# Reading a nanobody interface on a plant EG45 domain protein

The surface this nanobody covers is mostly β-strand, bordered by a few loop residues, and it mixes charged, polar and hydrophobic side chains. It belongs to an expansin-like EG45 domain-containing protein from a flowering plant.

Target sequence: MKMQKQRVLTFLLFTASLTFPSLIHSLGAKCAANAPSVQQTQVGNGYPPKFMVEVQNNCPMCPVINIHLKCGGFPQALVNPRLLKVVAPDDCVVNGGLPLSPLQEISFNYSHQKFLMHPSSWSFQCE

Starting nanobody: QVQLQESGGGLVQTGGSLRLSCKASGRTDDLIAMAWSRQAPGKQREFVASIRIVRGRTYYSGSVKGRFTVSRDNAKETVYLQMNDLKPEDSAVYYCAASEFVASFNTLDGYTYWGRGTQVTVSS

Predicted starting complex, target first:
Amino acid sequence: MKMQKQRVLTFLLFTASLTFPSLIHSLGAKCAANAPSVQQTQVGNGYPPKFMVEVQNNCPMCPVINIHLKCGGFPQALVNPRLLKVVAPDDCVVNGGLPLSPLQEISFNYSHQKFLMHPSSWSFQCE
Amino acid sequence: QVQLQESGGGLVQTGGSLRLSCKASGRTDDLIAMAWSRQAPGKQREFVASIRIVRGRTYYSGSVKGRFTVSRDNAKETVYLQMNDLKPEDSAVYYCAASEFVASFNTLDGYTYWGRGTQVTVSS
Repeated sequence: MKMQKQRVLTFLLFTASLTFPSLIHSLGAKCAANAPSVQQTQVGNGYPPKFMVEVQNNCPMCPVINIHLKCGGFPQALVNPRLLKVVAPDDCVVNGGLPLSPLQEISFNYSHQKFLMHPSSWSFQCE
Repeated sequence: QVQLQESGGGLVQTGGSLRLSCKASGRTDDLIAMAWSRQAPGKQREFVASIRIVRGRTYYSGSVKGRFTVSRDNAKETVYLQMNDLKPEDSAVYYCAASEFVASFNTLDGYTYWGRGTQVTVSS
């Protein structure tokens, strides 16, 4: 079965074709507009602060796998690698790369000054 | 680490109501979600309802949606299951569960702390 991979690419993104959304909807890849999101919320006022991280699959149709975040210098000791695994500098894998069902999320806490986190790559499983 | 104690089970007639409680104690600061499951004799344990602790968002299995309500009292670290319009097929041991993460709604995946259960019996 073919896996449909959705990424923001600098060269072959349909950035120009995004000015024609009806054409993308008719011919394009599923969930291209539904990239995963990361939110962080401070959930304690102690020292160090505690943050709840929420990573959501925003696609209503397809599971997402292999979510990677840019995570800066995030130290592995702050979180169970099953939830967020540091695989290289500024590169963290969410949920061990396992699927999040449509519109589902993974949530976990860490205690430290805030690390900026942004999704960097993912693959939708629209089969 | 985290201990869960259920209470409120019992015998009730069809159409009646019960309210279950689950008190969490120990190191509860890292919990993300709490849930209710149930298991009838000879059946697999099934998801009933869950609640996200910070967001308060709730999830229900299709079999209980509209009849059961999950809620939380943060000050008491207690989760409740209000069960209305009870039916004989709701008879089961009800288990409280807690998790330090949530990967899917409407599932028990990732729940690592479990209570001993409380029996609910619905007579016809």

Residues are numbered sequentially along each chain, without an antibody numbering scheme. All structures and outcomes here come from comparing computed models, and none is measured. Each candidate carries one substitution in a binding loop (CDR) of the best design so far and is compared with that design.

## Candidate 1: E100L

Problem: What happens when E100L replaces an acid in CDR3 with a hydrophobic side chain?

Solution: Predicted binding is reduced. The binder's Glu100 only grazes the target's Ser107 and Phe108, and with leucine the complex cannot be modelled with confidence. The contacts leave the loss unexplained, and glutamate stays.

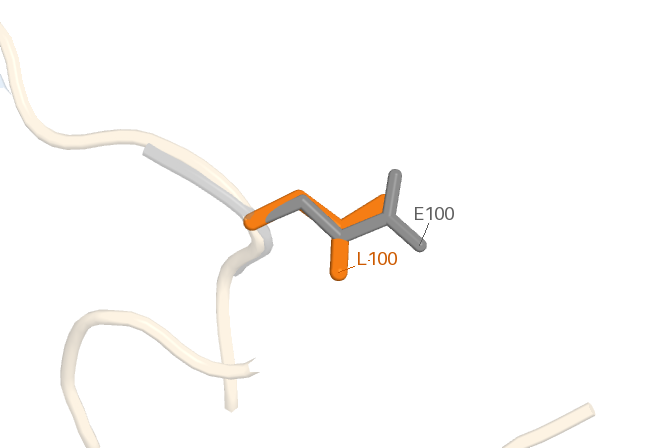
E100L, with no target residue near enough to draw; close-ups show the old side chain in gray, the new in orange and target residues in blue. Dashes in these pictures mark polar contacts in a single prediction; the text follows the consensus of the predictions, so the two can differ.

## Candidate 2: V102I

Problem: How does V102I, which adds one carbon in CDR3, affect the complex?

Solution: Predicted binding is essentially unchanged. Valine and isoleucine both make a backbone-to-backbone hydrogen bond with the target's Ser107. The extra carbon seems tolerated without adding anything, so valine remains.

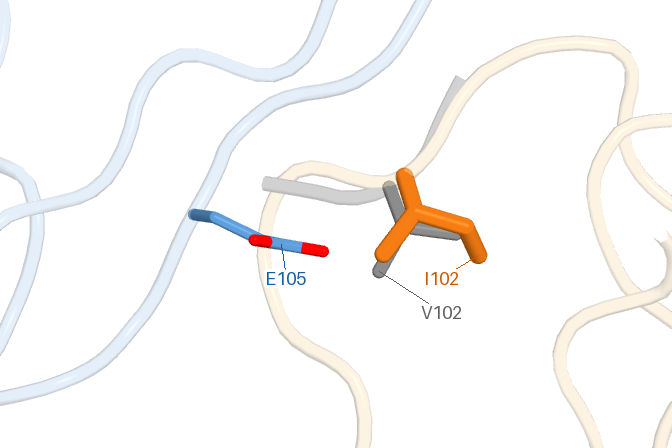
V102I beside the target's Glu105.

## Candidate 3: F101Y

Problem: What does a ring hydroxyl do when F101Y introduces it into CDR3?

Solution: Predicted binding is improved. The binder's Phe101 rests against the target's Arg82 and Leu83, whereas tyrosine hydrogen-bonds to Arg82 and packs against Leu83 and Phe108. A ring with a polar tip plausibly suits this hydrophobic patch with a charged edge.

Other contacts move too. The binder's Asp30 and Ile32 engage the target's Asn109, its Ala103 takes over from Phe105 in a backbone hydrogen bond to the target's Gln104, and its Val54 leaves the target's Val43. F101Y is carried forward.

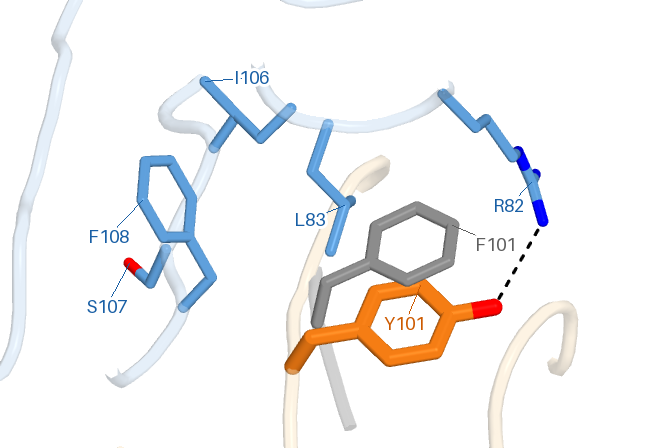
F101Y among the target's Arg82, Leu83 and Phe108.

## Candidate 4: Y59I

Problem: What follows when Y59I trades a CDR2 ring for a branched aliphatic group?

Solution: The candidate comes out far behind in the prediction. The binder's Tyr59 merely brushes the target's Glu105, and isoleucine has no consistent partner. The binder's Val54 regains the target's Val43, but its Ala103 loses the bond to the target's Gln104. Tyrosine, which stays, may support the loops indirectly.

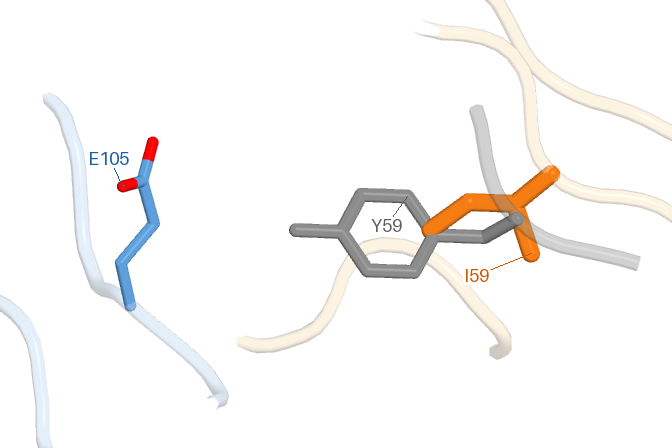
Y59I near the target's Glu105.

## Candidate 5: R57N

Problem: How does CDR2 respond to R57N, which puts a short amide in place of a long cation?

Solution: Predicted affinity is much lower. The binder's Arg57 makes only glancing contact with the target's Gln56, and asparagine makes none that persists. Contacts rearrange elsewhere, with losses at the target's Asn109 and Gln104 and gains at Glu54 and Glu105. Arginine may help position the binder, and it is retained.

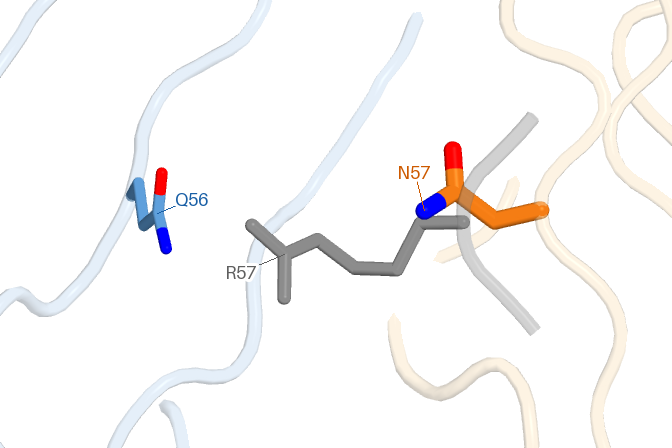
R57N near the target's Gln56.

## Candidate 6: D109E

Problem: What comes of lengthening a CDR3 acid by one methylene with D109E?

Solution: The candidate is predicted to bind more tightly. The binder's Asp109 has no steady partner, while glutamate forms a salt bridge with the target's Arg82. The charge is the same, so added reach is the likely explanation. D109E joins F101Y in the best design so far.

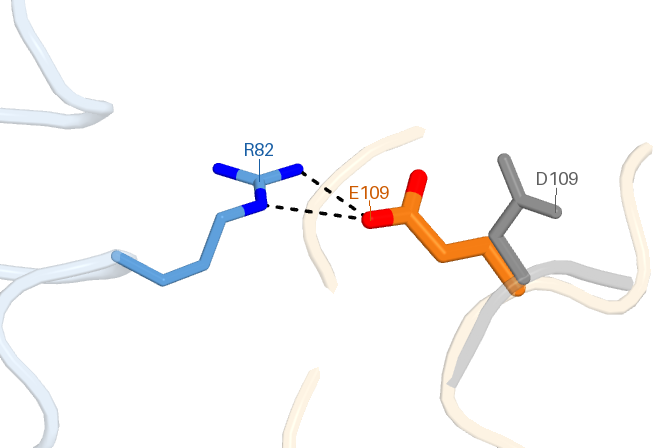
D109E beside the target's Arg82.

## Candidate 7: R52H

Problem: What is the effect of R52H, which puts an imidazole ring into CDR2?

Solution: The prediction is about level. The binder's Arg52 forms a salt bridge with the target's Glu105. Histidine instead packs against the target's Met52 and hydrogen-bonds to Ser107, while the binder's Arg55 also settles against Met52. The new contacts appear to offset the lost ion pair, and arginine is kept.

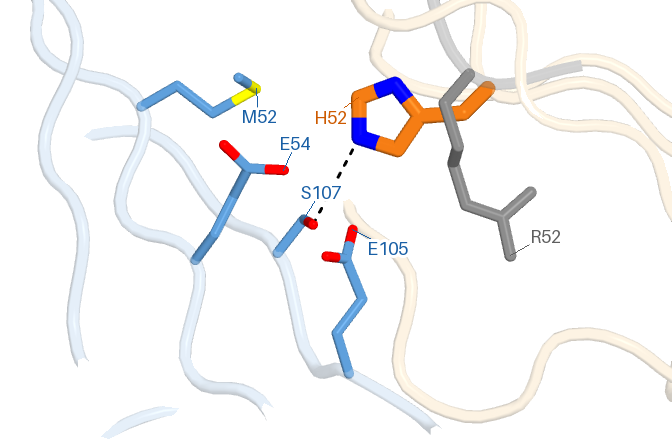
R52H with the target's Met52, Glu54, Glu105 and Ser107.

## Candidate 8: V102T

Problem: What happens when V102T swaps a methyl for a hydroxyl in CDR3?

Solution: Predicted binding is sharply reduced. The backbone hydrogen bond to the target's Ser107 survives, so the contacts do not account for the drop. Since isoleucine is tolerated and threonine closely matches valine in shape, polarity is the probable cost. Valine stays.

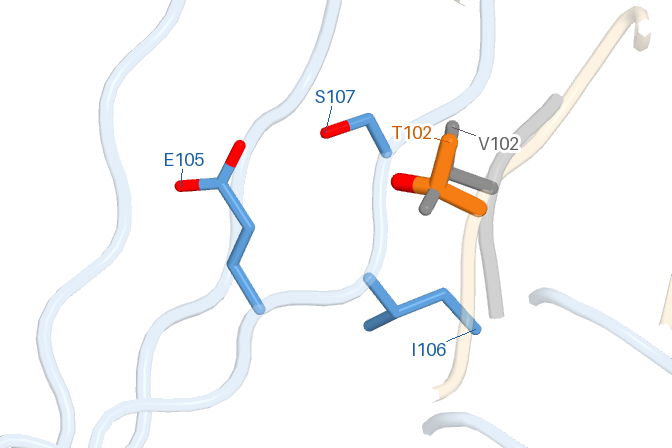
V102T alongside the target's Glu105, Ile106 and Ser107.

## Candidate 9: R57K

Problem: How does R57K, exchanging one cation for another in CDR2, fare?

Solution: It falls far behind in the prediction. In the best design so far, the binder's Arg57 now forms a salt bridge with the target's Glu105, and lysine holds no steady contact. As with asparagine, the binder's Ala103 loses its bond to the target's Gln104. Arginine is kept, its longer reach and broad guanidinium group apparently mattering beyond charge.

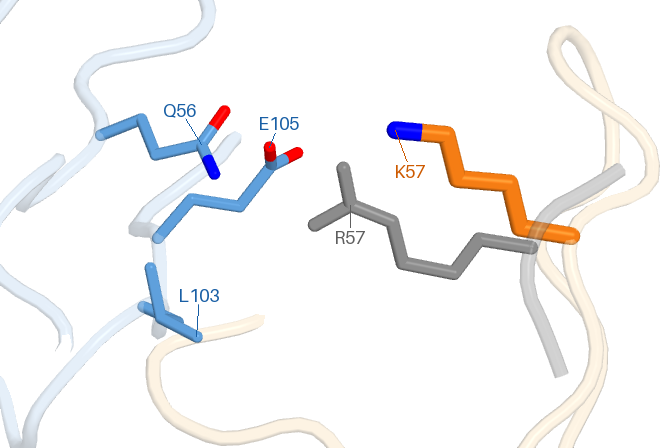
R57K near the target's Gln56, Leu103 and Glu105.

## Candidate 10: R55T

Problem: What does R55T do by placing a small polar residue in CDR2?

Solution: The candidate is predicted to bind far more weakly. The binder's Arg55 hydrogen-bonds to the target's Thr41 and both packs against and forms a salt bridge with Glu54. Threonine scarcely reaches the target's Met52 and Glu54, and the binder's Ala103 comes away from the target's Ile106. Threonine probably lacks both the length and the charge needed, so arginine remains.

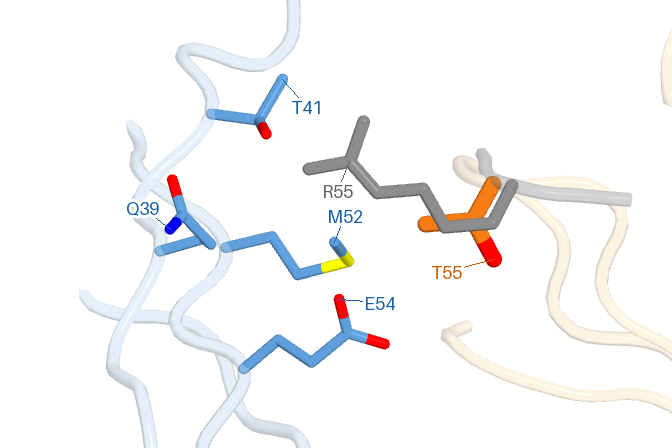
R55T facing the target's Gln39, Thr41, Met52 and Glu54.

## Candidate 11: G110D

Problem: What results when G110D adds another acid to CDR3?

Solution: Predicted affinity holds roughly steady. The binder's Gly110 has no regular contact, and aspartate forms a salt bridge with the target's Arg82, against which the binder's Tyr101 now packs. However, the binder's Glu109 loses its own bridge to that arginine. One ion pair seems simply to replace another, and glycine stays.

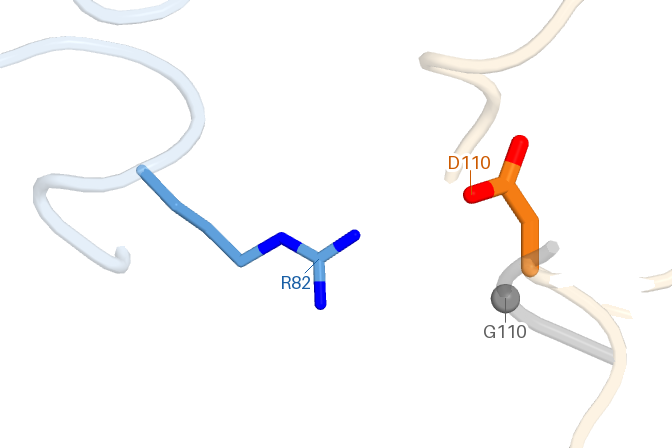
G110D beside the target's Arg82.

## Candidate 12: F105L

Problem: How does F105L, an aromatic-to-aliphatic substitution in CDR3, play out?

Solution: Predicted binding is about the same. Phenylalanine and leucine both lie against the target's Gln104, suggesting that hydrophobic bulk is enough here. The substitution is not carried forward.

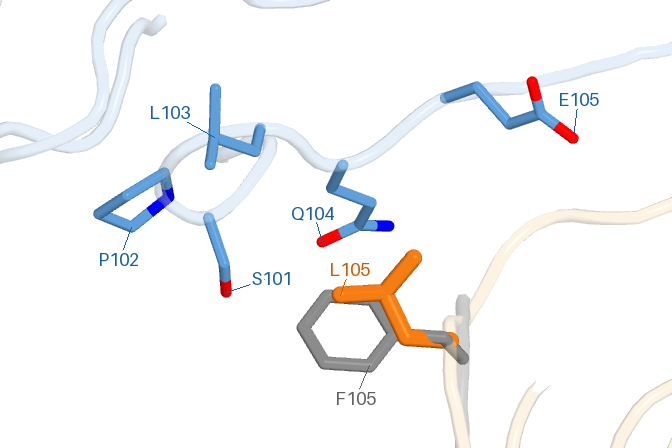
F105L near the target's Pro102, Leu103 and Gln104.

## Candidate 13: Y101V

Problem: What happens when Y101V replaces a CDR3 ring with a small branched group?

Solution: Predicted affinity drops steeply. In the best design so far, the binder's Tyr101 packs against the target's Leu83 and Phe108, but valine reaches only Leu83. The binder's Asp29, Ile32 and Arg55 also lose their respective contacts with the target's Lys50, Asn109 and Thr41. A large ring may help seat the whole nanobody, and tyrosine is retained.

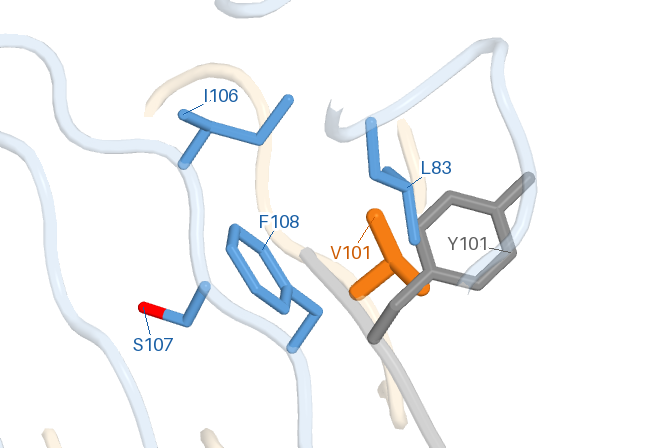
Y101V with the target's Leu83, Ile106 and Phe108.

## Candidate 14: R52Q

Problem: What does a neutral amide in CDR2, introduced by R52Q, change?

Solution: The candidate trails by a wide margin in the prediction. The salt bridge to the target's Glu105 becomes a hydrogen bond, and the binder's Ala103 loses contact with the target's Gln104 and Ile106. Histidine is tolerated here, so charge alone is an unlikely explanation: glutamine seems to give up the bridge without histidine's compensating contacts. Arginine stays.

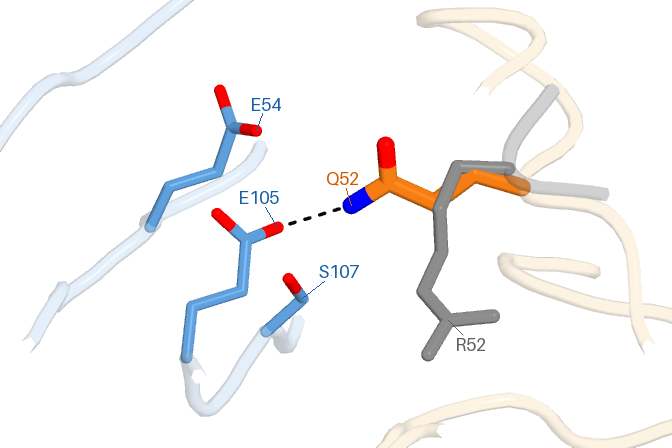
R52Q with the target's Glu54, Glu105 and Ser107.

## Candidate 15: I32V

Problem: What is the effect of trimming one carbon from CDR1 with I32V?

Solution: Predicted binding is greatly reduced. The binder's Ile32 lies across the target's Ser107, Phe108 and Asn109, while valine touches Met52 and Phe108. New packing by the binder's Arg52 and Val54 does not make up the difference. Isoleucine probably fits this stretch of strand more closely, and it is kept.

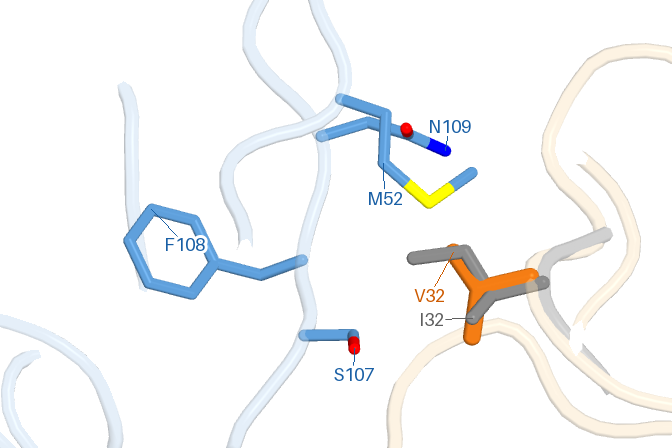
I32V against the target's Met52, Ser107, Phe108 and Asn109.

## Candidate 16: V102Q

Problem: How does CDR3 respond to the longer, polar side chain of V102Q?

Solution: Predicted affinity is far lower. Glutamine packs against the target's Gln104 and Ile106, but the backbone bond to Ser107 disappears and the nanobody shifts. CDR2 finds new contacts, while the binder's Asp29 and Asp30 both lose their salt bridges to the target's Lys50. Together with the isoleucine and threonine results, this suggests a preference for a branched nonpolar residue. Valine remains.

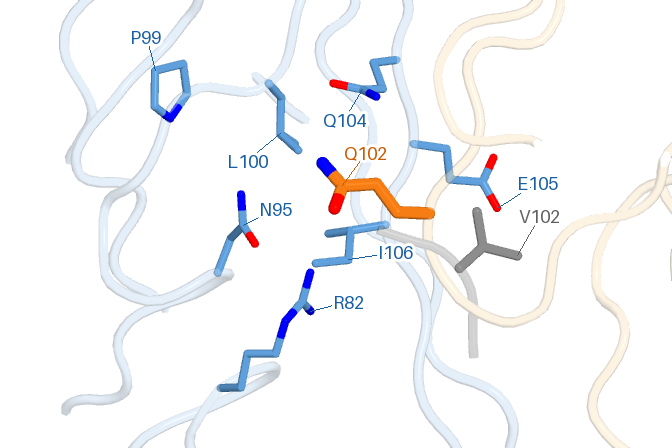
V102Q near the target's Arg82, Gln104 and Ile106.

## Candidate 17: R55N

Problem: What follows when R55N places asparagine in CDR2?

Solution: The candidate comes out far behind in the prediction, although its pose is too uncertain to show any contacts. Like threonine, asparagine is short and neutral, and presumably cannot replace arginine's bonds to the target's Thr41 and Glu54. Arginine stays.

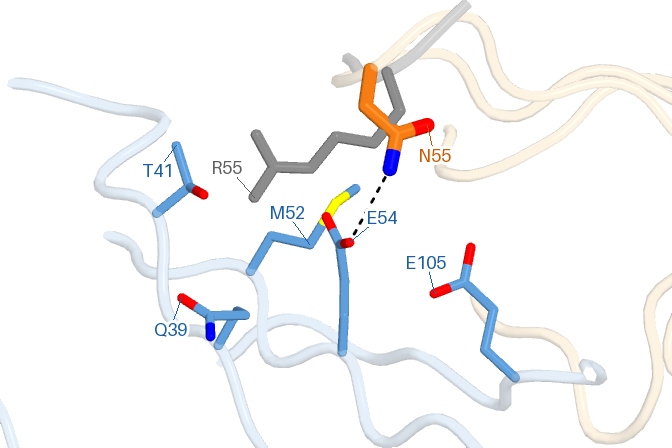
R55N near the target's Thr41, Met52 and Glu54.

## Candidate 18: R55K

Problem: How does lysine, introduced by R55K, compare at the same CDR2 position?

Solution: Predicted binding is reduced, though less than with threonine or asparagine. Lysine keeps the packing and salt bridge with the target's Glu54, but hydrogen-bonds to Gln39 instead of Thr41. A long cation seems to supply part of what is needed, with arginine's geometry supplying the rest. Arginine is retained.

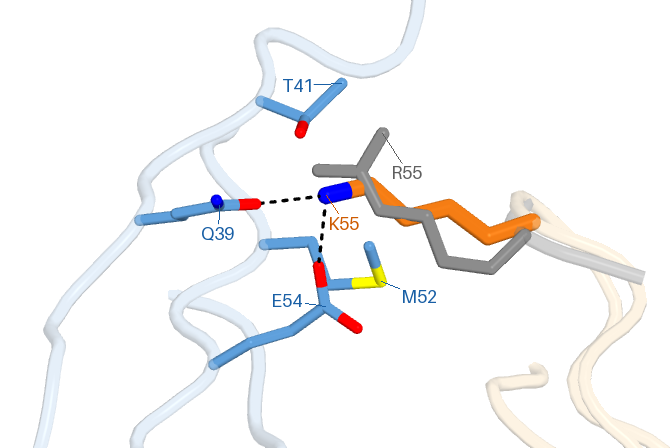
R55K facing the target's Gln39, Thr41 and Glu54.

## What the target wants from a binder

The best design overall is candidate 6, carrying F101Y and D109E. It is predicted to bind much more tightly than the starting nanobody, and its modelled interface is moderately confident.

Final nanobody: QVQLQESGGGLVQTGGSLRLSCKASGRTDDLIAMAWSRQAPGKQREFVASIRIVRGRTYYSGSVKGRFTVSRDNAKETVYLQMNDLKPEDSAVYYCAASEYVASFNTLEGYTYWGRGTQVTVSS

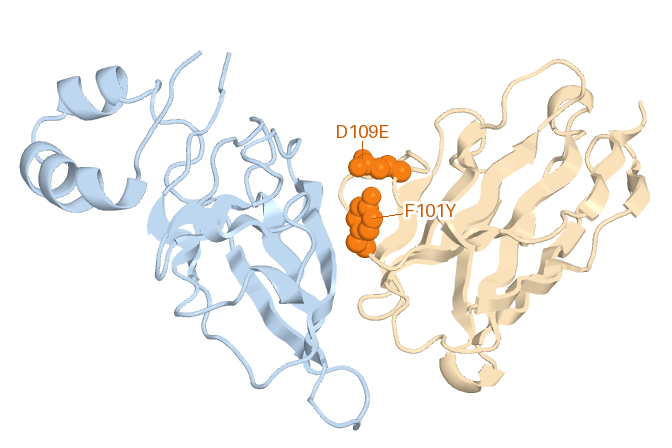
The final complex, with the target in pale blue, the binder in pale orange and the F101Y and D109E side chains as orange spheres.

The predictions favor a nonpolar center: tyrosine at binder position 101 against the target's Leu83 and Phe108, isoleucine at 32 across the target's Ser107 to Asn109, and valine or isoleucine at 102, whose backbone pairs with Ser107. At binder position 105, phenylalanine and leucine serve about equally.

Around that center, they favor complementary charges with enough reach. The binder's Arg55 meets the target's Glu54, Arg52 and Arg57 meet Glu105, and Glu109 meets Arg82. Histidine is a workable alternative at binder position 52. The binder's Asp29 and Asp30 pair with the target's Lys50, though neither is tested by substitution.

The predictions argue against shrinking binder residues 32 or 101, making 102 polar, or replacing the arginines at 55 and 57, even with lysine. A second acid for the target's Arg82 brings no predicted gain. The binder's Tyr59 and Glu100 are best left alone as well, since the one substitution tried at each lowers predicted affinity even though they hardly touch the target.